# A helical minibinder on a mannitol enzyme IIA surface

The starting design was an 81-residue minibinder of four helices, set against the mannitol-specific cryptic phosphotransferase enzyme IIA component of Enterobacterales. All structures and outcomes described here were predicted by computation, and none was tested by experiment.

Target sequence: MTTLIDFFTPDAFSIHQSASDWQHAIDLTTESMIRNQHVEPRYSQAIKDSTNSTGPYYILAPGIAMPHARPEEGVKQTALSMTIIRDGVDFGHDNEPVYLLIGLAAKDADSHIYAIQALSEMLCEETCIDQLINATSVSELQEIVKRY

Starting design: NKELKQFEKILAQLFKEAKAGDKDSAAVYFIGVKFTTKKFPEKKEEYFKDAFEIYQLYKEEFGITAEEFIEFMEDVFNKNQ

In silico complex, binder last:
């Protein structure tokens, strides 16, 4: 049975003190997906292009973003990533700083809906978001995600 | 309310992209609706209706029943699992 943690490679979790700008934050959140060949390198640029043209419509709540682009922009396999930026990143457009980025690349609907179910369960638990943002290690992030 | 207006702007864009065939935006839309309606329960009827419309566009692709989708949106799954 597939669980939420199974959508992340071990290297898909990272914690950073800062990012130089939101474009750098997108690079950080797609890095593991590119390294594992789950997406082509152009996937990161596709997210940036969409953000520049229509705005960051993936900032779902103060501090939380779910960067993604269309599957035809280089997605080869469904993958998730989790990136913490402790200082926060300014995406502009009257948004609060983003501290938690959950990258999403979806290839097929069956794995996609299961991942959405598990993600929504995790994100709707108010204390869980705070625990993720304040995690002191990648291992702590992984342990939280394993609960779902 | 300023926070609600921001959520509604984001949801409107996601809804538009999902109707245009972007299944990733449909997925993010469902999460966004659940998050927004948990914070603003008075908006639940409006946004669950919209979410169900998007579900209907993708229901064969998602492979879940309308009942399962409703349970997902109302967090019944979370309580029982």
């Amino acid at each position: 049975m597939t669980t939420l943690i199974d959508f992340f490679t071990p290297d898909a979790f990272s914690i950073h003190q800062s990012a130089s700008d939101w474009q750098h934050a997108i690079d950080l959140t797609t890095e593991s997906m590119i390294r594992n060949q789950h997406v082509e390198p152009r996937y990161s640029q596709a997210i940036k292009d969409s953000t520049n043209s229509t705005g960051p419509y993936y900032i779902l709540a103060p501090g939380i973003a779910m960067p993604h682009a269309r599957p035809e922009e280089g997605v080869k396999q469904t993958a998730l990533s989790m990136t913490i930026i402790r200082d926060g990143v300014d995406f502009g457009h009257d948004n609060e700083p983003v501290y938690l980025l959950i990258g999403l690349a979806a290839k097929d609907a069956d794995s996609h809906i299961y991942a959405i179910q598990a993600l929504s369960e995790m994100l709707c638990e108010e204390t869980c978001i705070d625990q993720l943002i304040n995690a002191t290690s990648v291992s702590e992030l992984q342990e939280i995600v394993k609960r779902y | 309310n300023k926070e609600l207006k921001q959520f509604e702007k984001i949801l409107a864009q996601l809804f538009k992209e999902a109707k245009a065939g972007d299944k990733d935006s449909a997925a993010v839309y469902f999460i966004g609706v659940k998050f927004t309606t948990k914070k603003f329960p008075e908006k639940k009827e409006e946004y669950f209706k919209d979410a169900f419309e998007i579900y209907q566009l993708y229901k064969e692709e998602f492979g879940i029943t309308a009942e399962e989708f409703i349970e997902f949106m109302e967090d019944v799954f979370n309580k029982n699992q």

Binder helix 1 lay along a target loop running from Tyr57 to Pro62. Helix 2 crossed the site, beginning near the target's His68 and Pro71, resting on its Leu60, Met66, Ile116 and Leu119, and reaching its Cys124. Later binder segments met target Ile113 and Gln117. Each candidate was made from the best design so far, called the reference, and compared with it.

## The hydrophobic face and its borders

V76I left the ranking essentially unchanged. Neither valine nor the larger isoleucine at this helix 4 position made lasting contact with the target, and the edit was not kept.

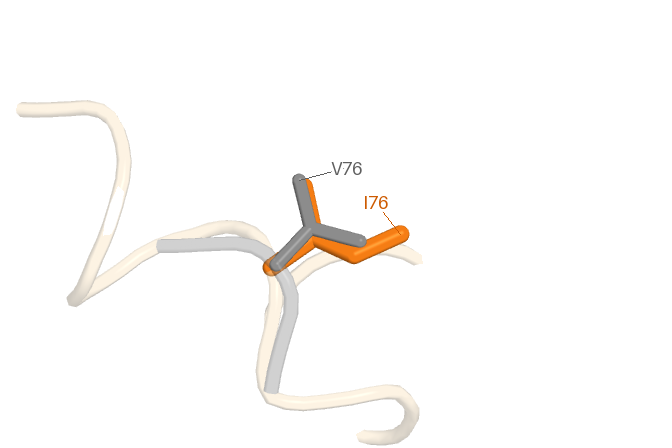
V76I, with no target residue near enough to draw; close-ups show the old side chain in gray, the new one in orange and target residues in blue. These views use one predicted model apiece and draw its polar contacts as dashes; some don't hold up in repeat predictions, and the text doesn't count them.

F7M had a neutral predicted effect and was set aside. In helix 1, phenylalanine had rested against target Leu60, Ala61 and Pro62, whereas methionine only grazed Leu60. Binder Lys38 also lost its hydrogen bond to the target's Cys124 backbone, so these contacts appeared dispensable.

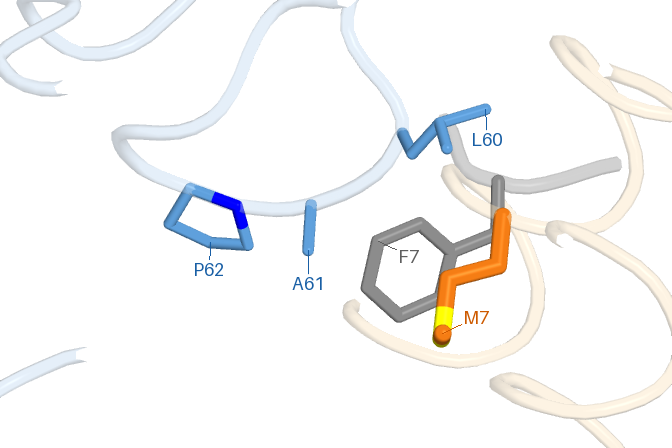
F7M beside target Leu60, Ala61 and Pro62.

E17W+I64K ranked level with the reference. In helix 1, tryptophan covered the target from Thr54 to Tyr57, where glutamate had hardly reached, while lysine in a binder loop gave up isoleucine's contact with target Ile113. The binder also shifted, so gains and losses may have cancelled. Neither edit was retained.

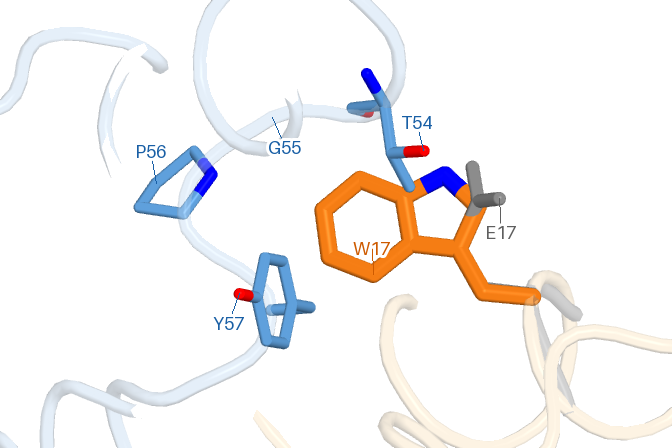
E17W against target Thr54 through Tyr57, with the old binder laid onto the new pose.

F35M gave a better predicted binder, which became the reference. The helix 2 phenylalanine had touched target Ala61 and Ile129; methionine settled against Leu60 and Leu123 instead. Its flexible, unbranched chain probably suited the space between these leucines better than a rigid ring.

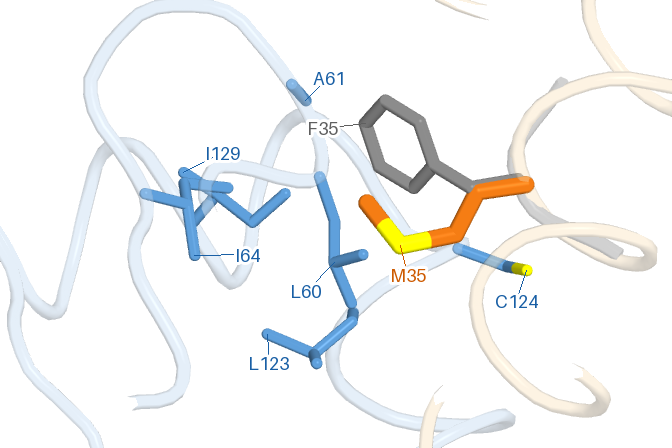
F35M among target Leu60, Ala61, Leu123 and Ile129.

## The flanking helices

With D75E, the ranking held steady. The helix 4 aspartate had brushed target Gln117, and the longer glutamate brought its negative charge near target Glu121. New packing elsewhere, including binder Val76 on target Cys124, may have offset the repulsion. Aspartate stayed.

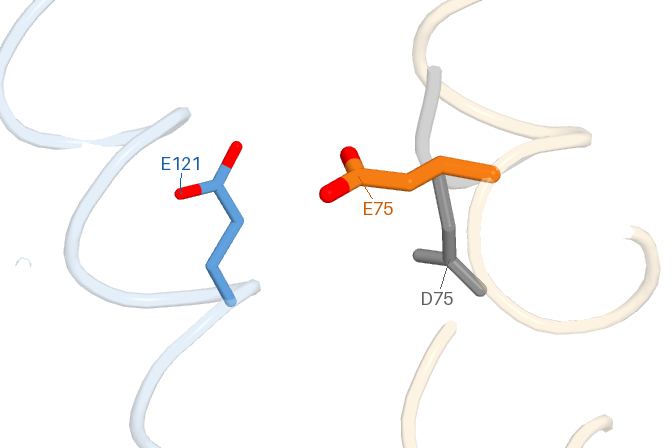
D75E near target Glu121.

E3I was expected neither to help nor to hurt, and was dropped. Neither side chain engaged the target consistently from the start of helix 1, although binder Gln6 gained a hydrogen bond to the backbone of target Asp94.

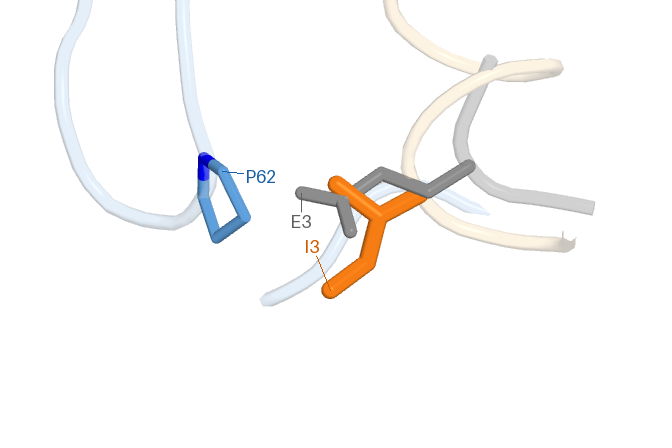
E3I with target Pro62.

L14F+D75N ranked alongside the reference without replacing it. In helix 1, a lightly touching leucine gave way to a ring lying against target Tyr57 through Leu60, while the helix 4 asparagine only skimmed target Gln117 and Glu121. Binder Phe7, Gln13 and Asp24 lost packing as Glu17 gained some, suggesting that contact was mostly redistributed.

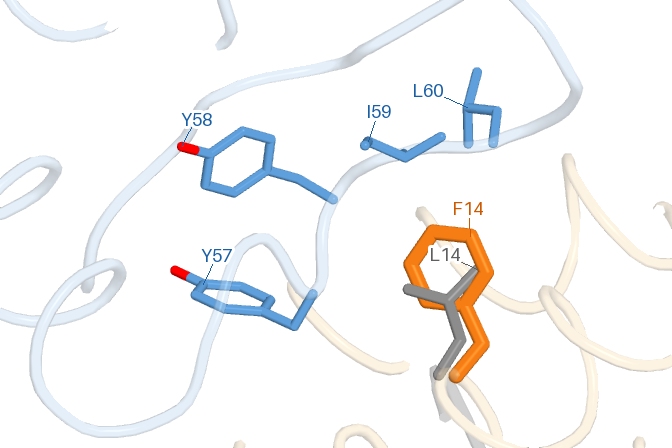
L14F against target Tyr57 through Leu60, with the old binder laid onto the new pose.

F77Y made no appreciable predicted difference. Phenylalanine in helix 4 had scarcely reached target Gln117; tyrosine packed against it and formed a hydrogen bond to it through the binder backbone. The contacts did not explain the lack of benefit, and the edit was left out.

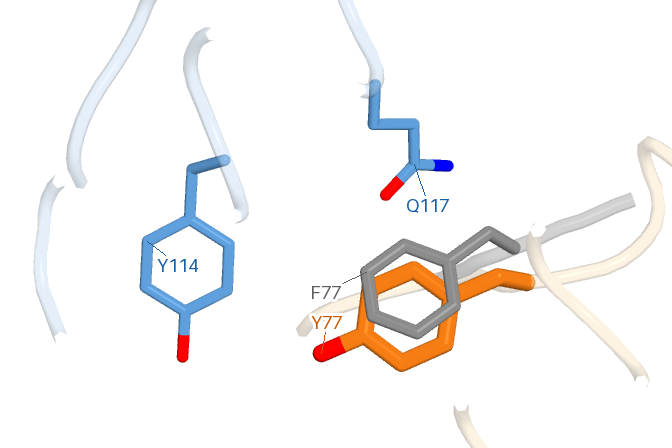
F77Y beside target Tyr114 and Gln117.

## The target's loops

The predicted effect of D24N was strongly positive, and the edit was carried forward. Near the start of helix 2, aspartate had simply leaned on target His68 and Pro71. Asparagine kept that packing and added hydrogen bonds to the target's Tyr43 and the backbone of its Ala69 and Ala106. The backbone of binder Ala20 also bonded to target Arg70.

Aspartate and asparagine are almost the same size, but a carboxylate can only accept hydrogen bonds, whereas an amide can also donate them. The edit probably satisfied the target's backbone groups while avoiding the cost of shielding a charge from water.

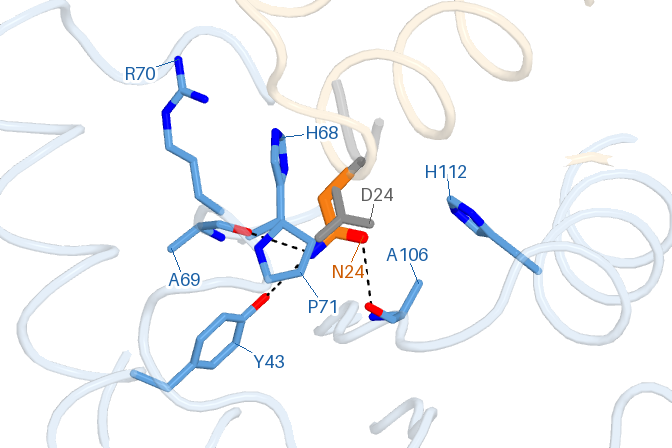
D24N among target Tyr43, His68, Ala69, Pro71 and Ala106.

I10N ranked higher and became the reference. Like isoleucine, the helix 1 asparagine lay against target Tyr57, but it also formed a hydrogen bond to the backbone of target Ile59. Along the same helix, binder Gln13 gained packing on target Thr54, and binder Leu14 and Glu17 on target Tyr57. The new bond plausibly helped seat the helix along this loop.

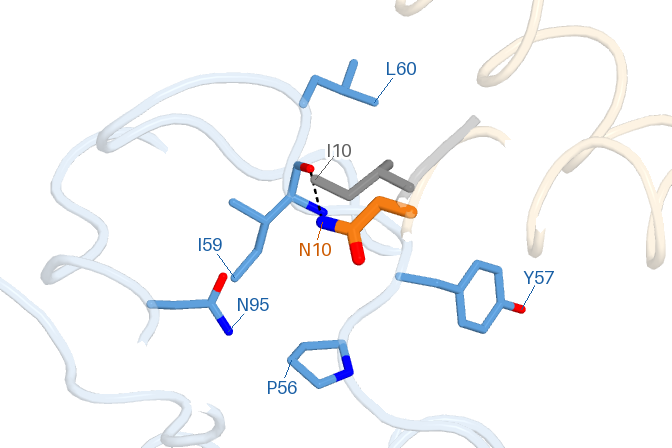
I10N beside target Tyr57, Ile59 and Leu60.

## Around the perimeter

K79R produced a comparable predicted binder and was not adopted. Lysine in the binder's tail already bonded to the backbone of target Tyr148. Arginine preserved this, packed against target Tyr114 and Gln117, and made a salt bridge with target Glu121. The cost of ordering a mobile tail may have absorbed any gain.

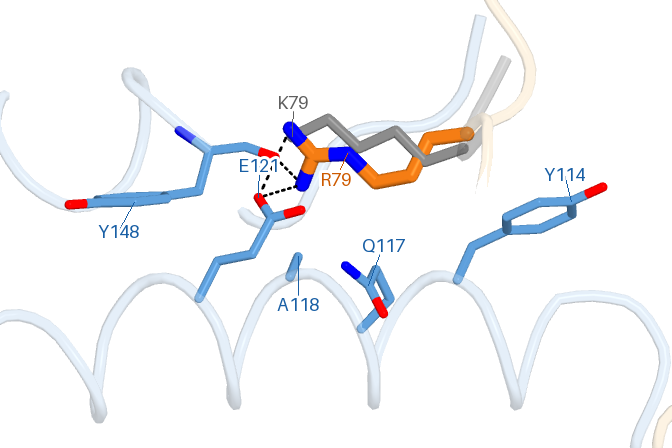
K79R with target Tyr114, Gln117, Glu121 and Tyr148.

For K23E, the predicted effect was neutral. At the start of helix 2, lysine had touched target Pro71 and bonded to the backbone of target Lys107; glutamate bonded to target His112 instead. The position seemed to tolerate either charge by changing partners, and lysine remained.

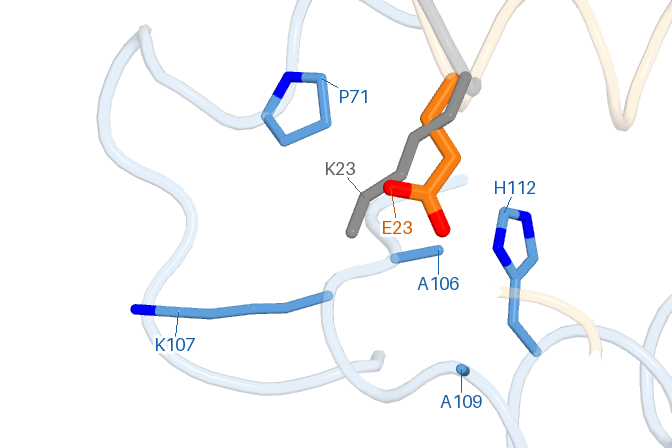
K23E near target Pro71, Lys107 and His112.

## Helix 1 and the neighbouring helices

L14F on its own gave a much poorer predicted binder and was rejected. Leucine had rested on target Tyr57, while phenylalanine also reached Tyr58, Leu60 and His68. Binder Asn24 lost contact with target Leu104, as did binder Ile64 with target Ile113.

The same ring had been tolerated alongside D75N, before D24N and I10N entered the reference. An interface positioned by their hydrogen bonds may have had less freedom to accommodate bulk, although the comparison did not exclude a role for D75N.

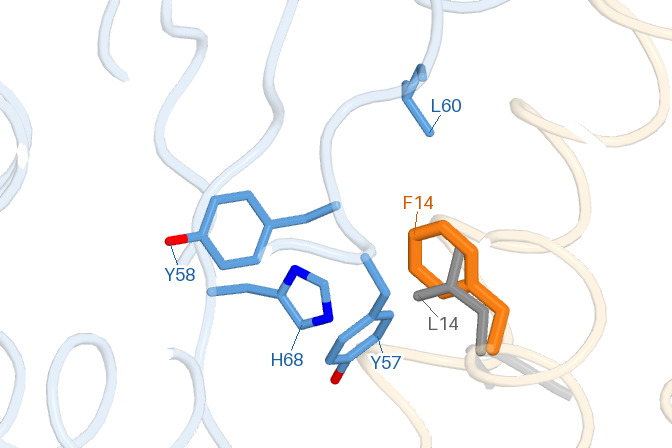
L14F among target Tyr57, Tyr58, Leu60 and His68.

E61D ranked about the same, leaving the reference in place. The helix 3 glutamate had only glancing contact with target Ala109 and Asp110, and aspartate with Ala109 alone, so shortening it probably sacrificed little.

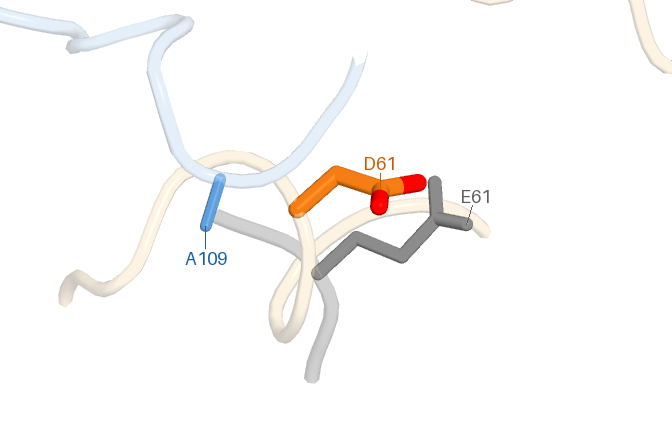
E61D beside target Ala109.

F7M+K34L was expected to help, and both edits were kept. In helix 1, methionine retained packing on target Ala61 but gave up Leu60 and Pro62. In helix 2, leucine lost lysine's hydrogen bond to target Ser120 and lightly touched that residue and Cys124. Elsewhere, binder Gln6 gained a hydrogen bond to target Asn95, and binder Val76 replaced Ile31 against target Ser120.

Because the edited residues themselves lost contact, the benefit may have come from adjustments around them. F7M alone had been neutral in the starting design, but K34L was never tried separately, so neither edit could be credited individually.

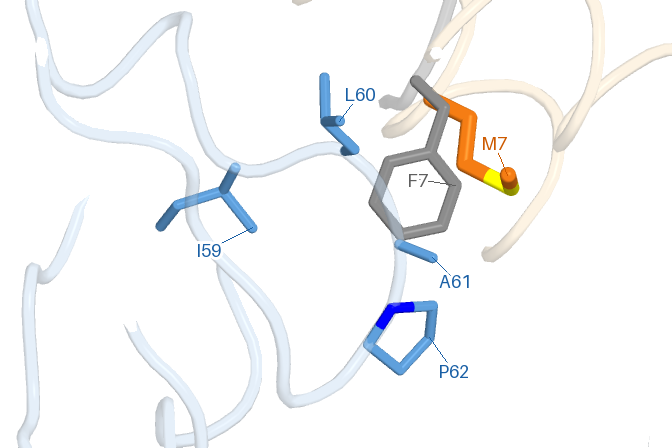
F7M beside target Ile59, Leu60, Ala61 and Pro62.

Q6L+K23L left the prediction much as it was, and neither edit was taken up. The helix 1 leucine gave up glutamine's hydrogen bond to target Asn95. In helix 2, lysine's bond to the target's Lys107 backbone and salt bridge with its Asp108 gave way to packing on target Asp108, Ala109 and His112. That packing may have compensated for the polar losses.

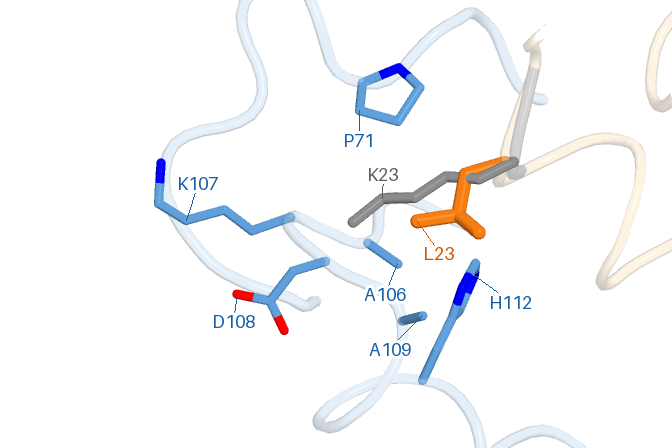
K23L near target Lys107, Asp108, Ala109 and His112.

## The assembled interface

The best design carried F7M+I10N+D24N+K34L+F35M. It ranked far higher than the start, and its interface was predicted with confidence.

Final design: NKELKQMEKNLAQLFKEAKAGDKNSAAVYFIGVLMTTKKFPEKKEEYFKDAFEIYQLYKEEFGITAEEFIEFMEDVFNKNQ

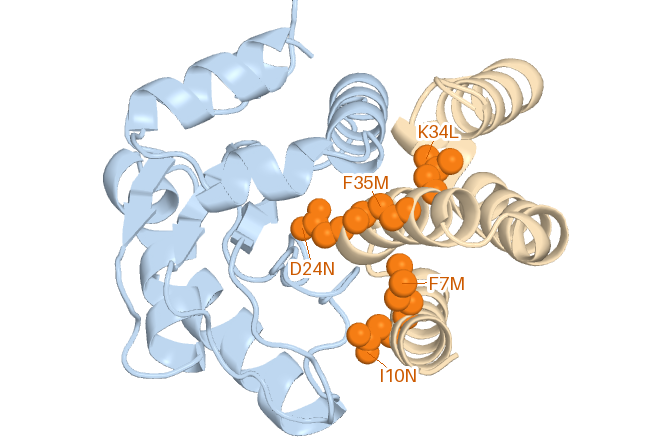
The final complex, with the target in pale blue, the binder in pale orange and side chains that differ from the start as orange spheres.

Against this target, the predictions favored a hydrophobic centre flanked by small, neutral amides. Binder Val28, Ile31 and a flexible Met35 covered the target's Leu60, Met66, Ile116, Leu119 and Leu123, supported by binder Phe72. Asparagine was preferred at binder position 24, bonding to the backbone of target Ala69 and Ala106, and at position 10, bonding to that of target Ile59. Binder Met7 and Leu34 were favored as a pair.

The same predictions argued against aspartate at binder position 24, isoleucine at 10, phenylalanine at 35 and, with both asparagines present, phenylalanine at 14. Extra contacts or altered charges around the perimeter offered little expected gain.